Designing a minibinder against a stage 0 sporulation protein A homolog

The target was the stage 0 sporulation protein A homolog from Eubacteriales, possibly a single domain of it.

Target sequence: MVNGVLIVDDAAFMRLMLREVLQSADIPVAGEAATGDEGIFKYKSLNPDIVILDLTMPGTDGLNVLRILKSMNKDARVIICSSMGQKEIVKEAIKLGADAFIVKPFHANKVIETVQLVYSKSDV

Starting binder: SPLEEKLRRALSDYREHKRYFVKIVGKIIKDIVENGELSPEDRRRKVELIFEATRQFLEMVELILQ

Predicted starting complex, target first:
């Protein structure tokens, strides 16, 4: 039933940190990806419940990754991760159907609460 | 005051990320030390992961101070 969260972020520390945070709340991690292309591939192969997608990956158009995930599955649940200085990209991600956002630097409880909220929205 | 709250938040964020950094790097070190069957290539990759994690942690500290 619960397939878990796919983490898409080029920063190894961020992926490891997010994994530790999610596991501390008994939220399964379906997998990790360091690039947008790997993220798209693993979304299809792992069928995760939620994707945490970093919009700050250099060399990767995070908005395009979001658009592709939503075109593959319009009900794909995507949480975007961004820094404070990316308000315009976050607004565009929301228009593309992002389900929530997390702002860096983040606290563990904010990540957990956001993921739990997106899981709970599945009944709308 | 606004300055006191900004400092408290920055220190809390720093302590949070530092705690995870120490835990994550510690697990990698433990695996390197305890896993006698790591190939030289796998060992090298794990050491590189520690360096990469350190760089990323410092970038996060920089972000906290903005």
């Amino acid at each position: 039933m619960v397939n878990g969260v796919l983490i898409v972020d080029d920063a190894a520390f961020m992926r490891l940190m997010l994994r530790e945070v999610l596991q501390s709340a008994d939220i399964p991690v379906a997998g990790e990806a360091a690039t947008g292309d790997e993220g798209i591939f693993k979304y299809k192969s792992l069928n995760p419940d939620i994707v945490i997608l970093d919009l700050t990956m250099p060399g990767t158009d995070g908005l395009n990754v979001l658009r592709i995930l939503k075109s593959m599955n319009k009900d794909a649940r995507v949480i975007i991760c961004s820094s404070m200085g990316q308000k315009e990209i976050v607004k565009e991600a929301i228009k593309l159907g992002a389900d929530a956002f997390i702002v860096k630097p983040f606290h563990a409880n904010k990540v957990i609460e956001t993921v739990q909220l997106v899981y709970s929205k599945s009944d709308v | 005051s606004p300055l006191e709250e900004k400092l408290r938040r920055a220190l809390s964020d720093y302590r949070e990320h530092k705690r995870y950094f120490v835990k994550i790097v510690g697990k990698i070190i433990k695996d390197i030390v305890e896993n006698g069957e790591l190939s030289p290539e796998d060992r090298r990759r794990k050491v590189e992961l520690i360096f990469e994690a350190t760089r990323q942690f410092l970038e996060m500290v920089e972000l906290i101070l903005q």

Every structure and binding effect described here was computed, and none was measured.

1. The first step, p.Leu49Trp, was predicted to weaken binding. Leu49, on the binder's second helix, had rested against target Leu16, and with tryptophan no reliable complex emerged. The large ring may have fitted poorly there.

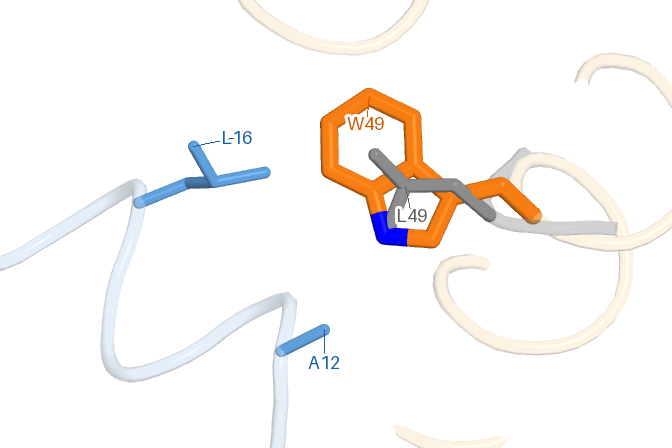
The p.Leu49Trp substitution near target Ala12 and Leu16, with the old side chain gray, the new one orange and target residues blue. Only one of the repeated predictions is pictured each time, with dashes for its possible hydrogen bonds; a bond that most other predictions lack is treated as absent in the text.

2. With p.Tyr20Glu, on the first helix, predicted affinity fell. The tyrosine had covered target Met17, Glu20, Val21 and Ala108, whereas the variant's placement was uncertain. Glutamate probably suited neither this largely nonpolar patch nor the target's nearby negative charge.

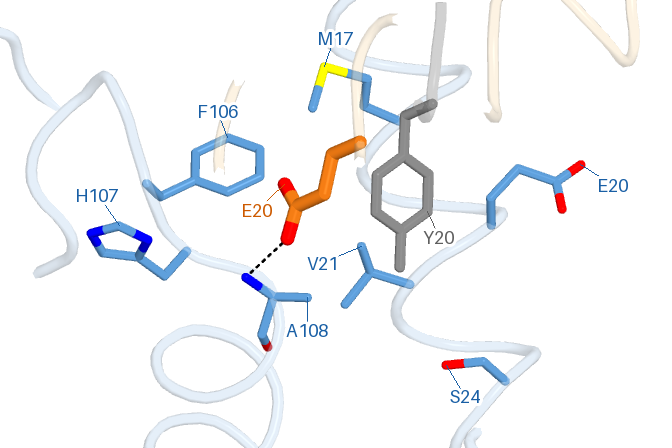
The p.Tyr20Glu substitution, with target residues including Met17, Glu20, Val21 and Ala108.

3. The pair p.Ile24Lys/p.Glu52Tyr made the modelled interaction weaker. Binder Ile24 had nestled among target Phe13, Leu16, Met17 and Glu20, while Glu52 only grazed target Ala12. No dependable pose remained. Putting a charge among hydrophobic residues was a plausible cause, though neither substitution was tested alone.

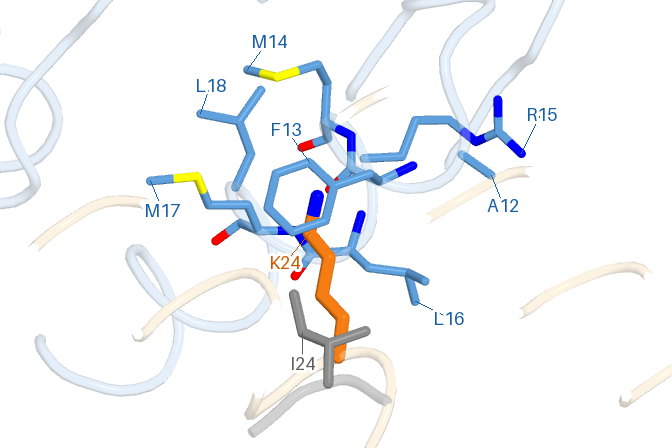
The p.Ile24Lys substitution, laid onto the earlier pose, near target residues including Phe13, Leu16 and Met17.

4. Predicted affinity also dropped with p.Ile24Met/p.Leu49Arg. Both original side chains had touched target Leu16, and the variant could not be placed with confidence. Flexible methionine or charged arginine might have loosened that packing.

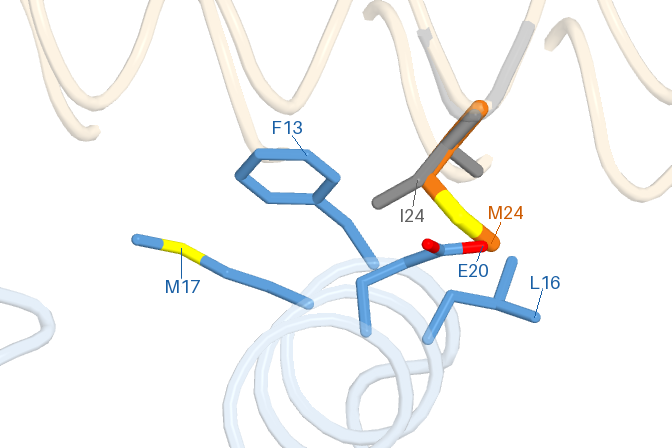
The p.Ile24Met substitution, laid onto the earlier pose, with target Phe13, Leu16, Met17 and Glu20.

5. Combining p.Glu16Phe/p.Tyr20Glu was predicted to weaken binding. Binder Glu16 had lain against target His107 and hydrogen-bonded to the backbone of Ala108, a bond that a phenylalanine side chain cannot make. The pose was unreliable, but glutamate at 20 had done that alone, so phenylalanine's share was unclear.

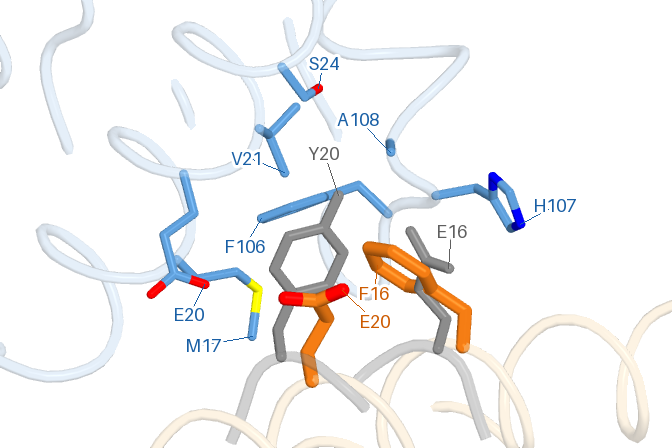
The p.Glu16Phe/p.Tyr20Glu pair, with target residues including Met17, Glu20, His107 and Ala108.

6. With p.His17Tyr, the modelled interaction became much stronger. On the first helix, histidine had touched target Met17 and Pro105 and hydrogen-bonded to the Phe106 backbone. Tyrosine kept all of this and also packed against target Phe13, Met14 and Phe106, suggesting that the larger ring filled a hydrophobic hollow while still satisfying the backbone. Binder Asp13 and Met60 gained contacts with target Pro105 and Lys104, respectively. This design became the baseline.

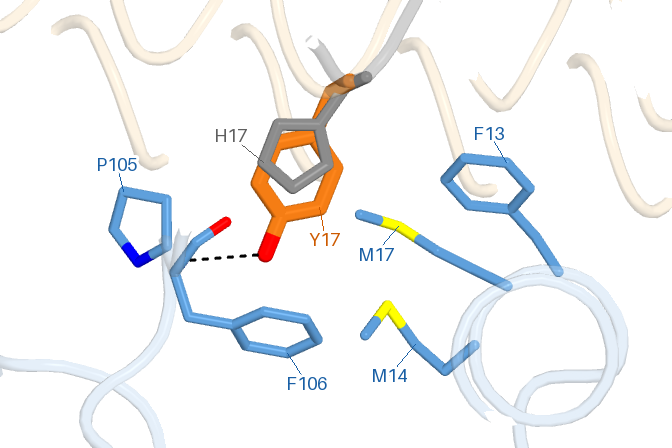
The p.His17Tyr substitution among target Phe13, Met14, Met17, Pro105 and Phe106.

7. Predicted affinity fell sharply with p.Glu16Arg. Glutamate's contacts with target His107 and Ala108 gave way to an uncertain pose. A carboxylate can accept a hydrogen bond from a backbone NH, and arginine, a positively charged donor, presumably could not stand in for it.

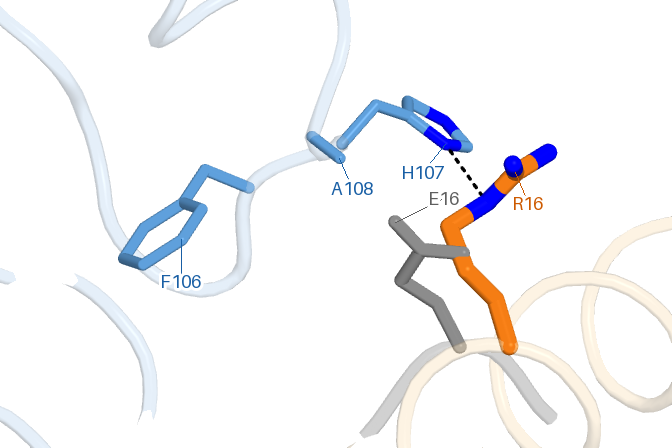
The p.Glu16Arg substitution beside target Phe106, His107 and Ala108.

8. The substitution p.Ile24Leu left the modelled interaction weaker. Isoleucine had touched target Phe13, Leu16 and Met17, while leucine reached Ala12 and Phe13. Binder Tyr20 and Lys23 gained target Leu16, and Gln56 bonded to the target's Asp10 backbone. However, binder Ser12 and Glu16 lost their hydrogen bonds to target His107 and Ala108, and Tyr20 left Val21. A change in branching apparently shifted the whole binder.

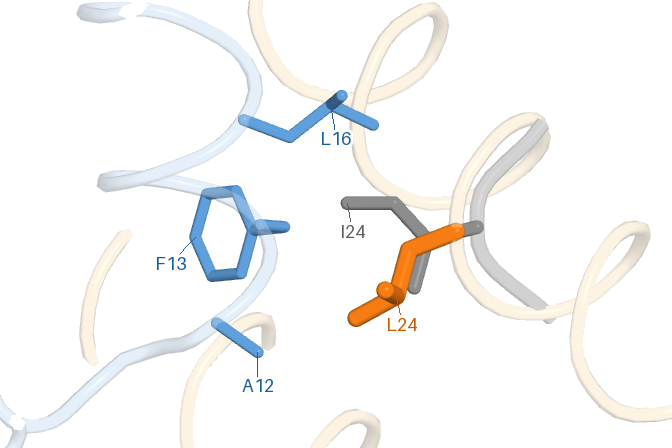
The p.Ile24Leu substitution, with the old binder laid onto the new pose, near target Ala12, Phe13 and Leu16.

9. Next, p.Gln56Ala was predicted to weaken binding. This second-helix glutamine had packed against target Ala11 and Phe13 and hydrogen-bonded to the backbone of Ala12 and Phe13. Alanine kept only the Phe13 packing. New contacts from binder Ile24 to target Glu20 and from Met60 to Met14 apparently did not repay the lost bonds.

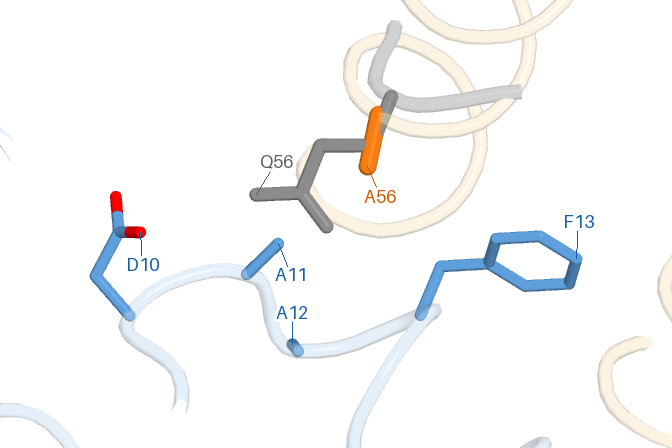
The p.Gln56Ala substitution beside target Asp10, Ala11, Ala12 and Phe13.

10. Under p.Leu3Glu/p.Ser12Asn, predicted affinity fell. Binder position 3 had no lasting target contact before or after. Ser12 had hydrogen-bonded to target His107, which asparagine merely brushed, although binder Met60 gained target Met14. The lost bonding was the more visible explanation, but an indirect effect of Glu3 remained possible.

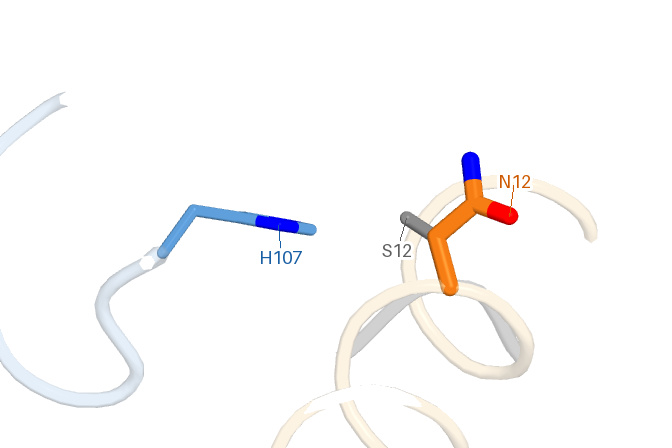
The p.Ser12Asn substitution beside target His107.

11. The modelled interaction weakened greatly with p.Met60Lys. The second-helix methionine had leaned on target Lys104 and Pro105, and its replacement yielded no trustworthy pose. A positive charge was probably unwelcome beside a lysine and a nonpolar proline ring.

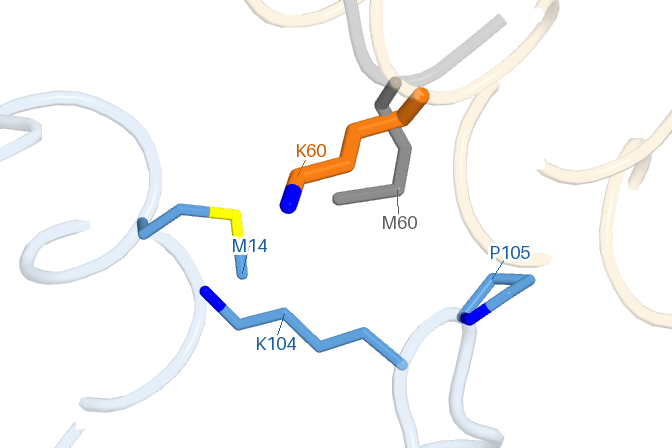
The p.Met60Lys substitution near target Met14, Lys104 and Pro105.

12. The p.Glu16Lys step was predicted to weaken binding severely, and the complex became uncertain. Like arginine, lysine reversed the charge facing target His107 and offered no acceptor for the Ala108 backbone, which probably explained the shared outcome.

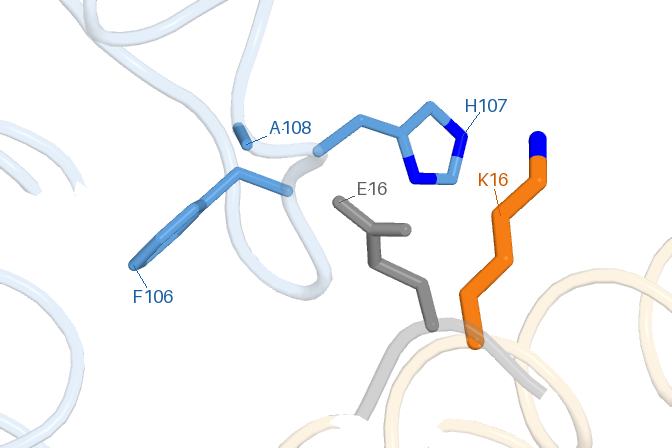
The p.Glu16Lys substitution beside target Phe106, His107 and Ala108.

13. With p.Tyr17Phe/p.Tyr20Asp, predicted affinity fell steeply and no convincing pose survived. Phenylalanine lacked the hydroxyl that had presumably bonded to the target's Phe106 backbone. Aspartate replaced the ring over target Met17 and Val21 with a short acid. Either loss could have mattered.

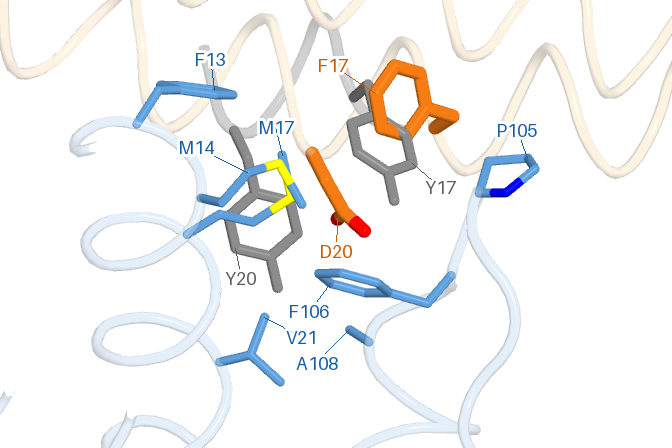
The p.Tyr17Phe/p.Tyr20Asp pair, with target residues including Met17, Val21 and Phe106.

14. For p.Glu16Gln, the modelled interaction got weaker. Glutamine preserved the contacts with target His107 and Ala108 and added a bond to the Phe106 backbone. Yet binder Ser12 lost a hydrogen bond to His107, and Asp13 slipped off target Pro105. Together with the arginine and lysine results, this suggested that a neutral acceptor could hold the pose but a negative charge served better.

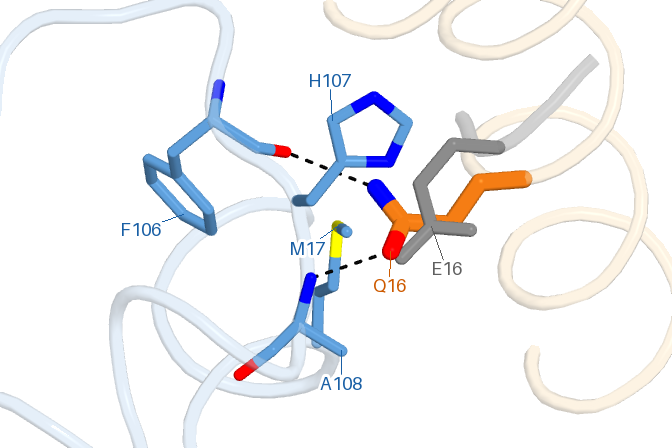
The p.Glu16Gln substitution near target Met17, Phe106, His107 and Ala108.

15. Predicted affinity dropped heavily with p.Leu49Glu/p.Ala53Tyr. Binder position 49 lost its hold on target Leu16. At 53, where alanine had barely reached target Phe13, tyrosine packed against Ala12, Phe13 and Leu16. Binder Met60 gained target Met14, but Ser12 and Gln56 lost hydrogen bonds to target His107 and Ala12, and Asp13 left Pro105. The ring may have displaced the binder, or the acid may have been responsible.

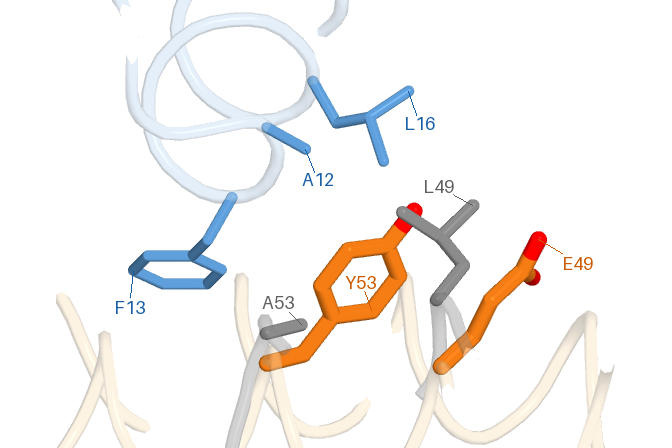
The p.Leu49Glu/p.Ala53Tyr pair near target Ala12, Phe13 and Leu16.

16. The substitution p.Phe57Val was predicted to weaken binding greatly. This second-helix phenylalanine had packed against target Phe13, and valine gave no reliable pose. The smaller side chain may have left a gap at the interface or between the binder's helices.

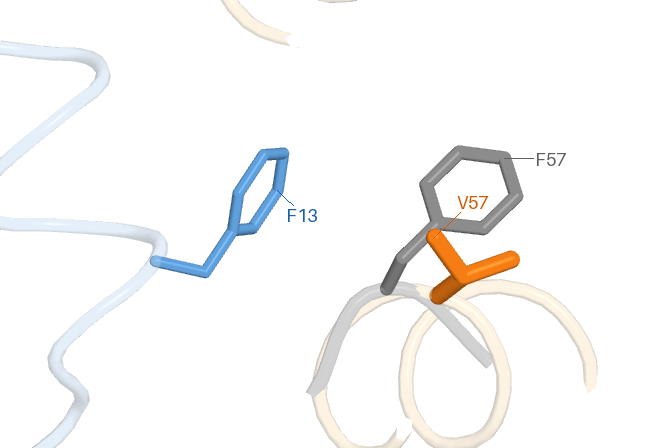
The p.Phe57Val substitution, laid onto the earlier pose, beside target Phe13.

17. With p.Asp13Ala/p.Glu16Lys, the modelled interaction was far weaker and the placement doubtful. Binder Asp13 had touched target Pro105 and hydrogen-bonded to His107. Because lysine at 16 had produced a large loss alone, this step said little about alanine.

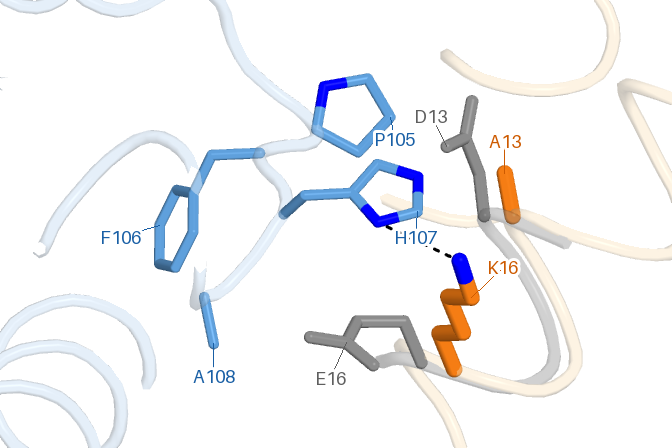
The p.Asp13Ala/p.Glu16Lys pair near target Pro105, Phe106, His107 and Ala108.

18. Predicted affinity fell sharply for p.Phe57Leu, again without a dependable pose. Leucine was larger than valine and still did not replace the ring against target Phe13, suggesting that this position needed aromatic shape or bulk as well as hydrophobicity.

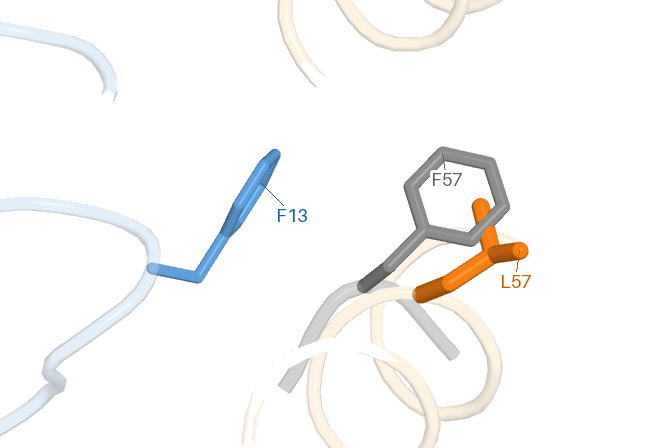
The p.Phe57Leu substitution, laid onto the earlier pose, beside target Phe13.

19. The pair p.Asp13Tyr/p.Ala53Leu was predicted to strengthen binding. Binder Tyr13 gave up aspartate's hydrogen bond to target His107 but packed along Pro105, Phe106 and His107. Leu53 reached target Ala12, Phe13 and Leu16, as tyrosine had in step 15. Binder Glu16 gained a bond to His107 and Ile24 touched target Glu20, while Met60 left Lys104. Broader packing plausibly explained the gain, though neither substitution could be credited alone. Both entered the baseline.

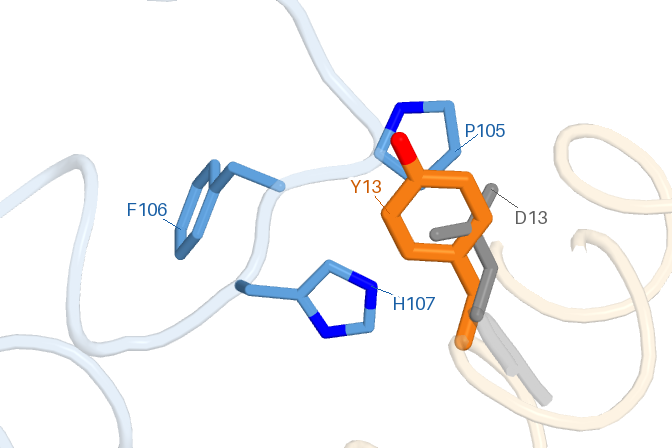
The p.Asp13Tyr substitution beside target Pro105, Phe106 and His107.

The best design overall carried p.Asp13Tyr/p.His17Tyr/p.Ala53Leu. Its interface was modelled with confidence, and its predicted binding was much stronger than at the start.

Final binder: SPLEEKLRRALSYYREYKRYFVKIVGKIIKDIVENGELSPEDRRRKVELIFELTRQFLEMVELILQ

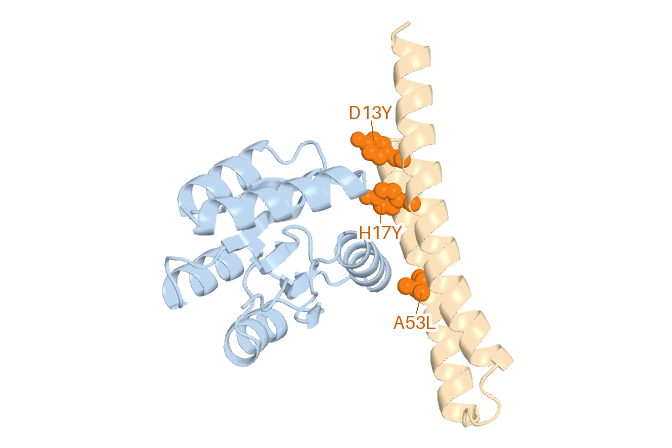
The final complex, with the target pale blue, the binder pale orange and the side chains that differ from the start as orange spheres.

The predictions favored covering the target's nonpolar surface around Phe13, Leu16, Met17 and Pro105 with well-fitted side chains. On the binder, that meant tyrosine at 17, which combined packing with a bond to the target's Phe106 backbone, tyrosine at 20, isoleucine at 24, phenylalanine at 57 and methionine at 60. Tyr13 and Leu53 were favored as a pair, and Leu49 was best left alone.

They also favored polar anchors at the edges: binder Ser12 and Glu16 toward target His107 and Ala108, and Gln56 against the backbone of target Ala12 and Phe13. Binder Lys23 and Lys27 formed salt bridges with target Glu20, and Phe21, Leu63 and Ile64 added packing, but none of these was varied.

The changes to avoid, by these predictions, were a positive charge at binder position 16 or 60, an acid at 20, a smaller aliphatic residue at 57, and reshaping position 24. New contacts did not ensure higher predicted affinity, particularly when they came at the expense of the hydrogen bonds at the edges.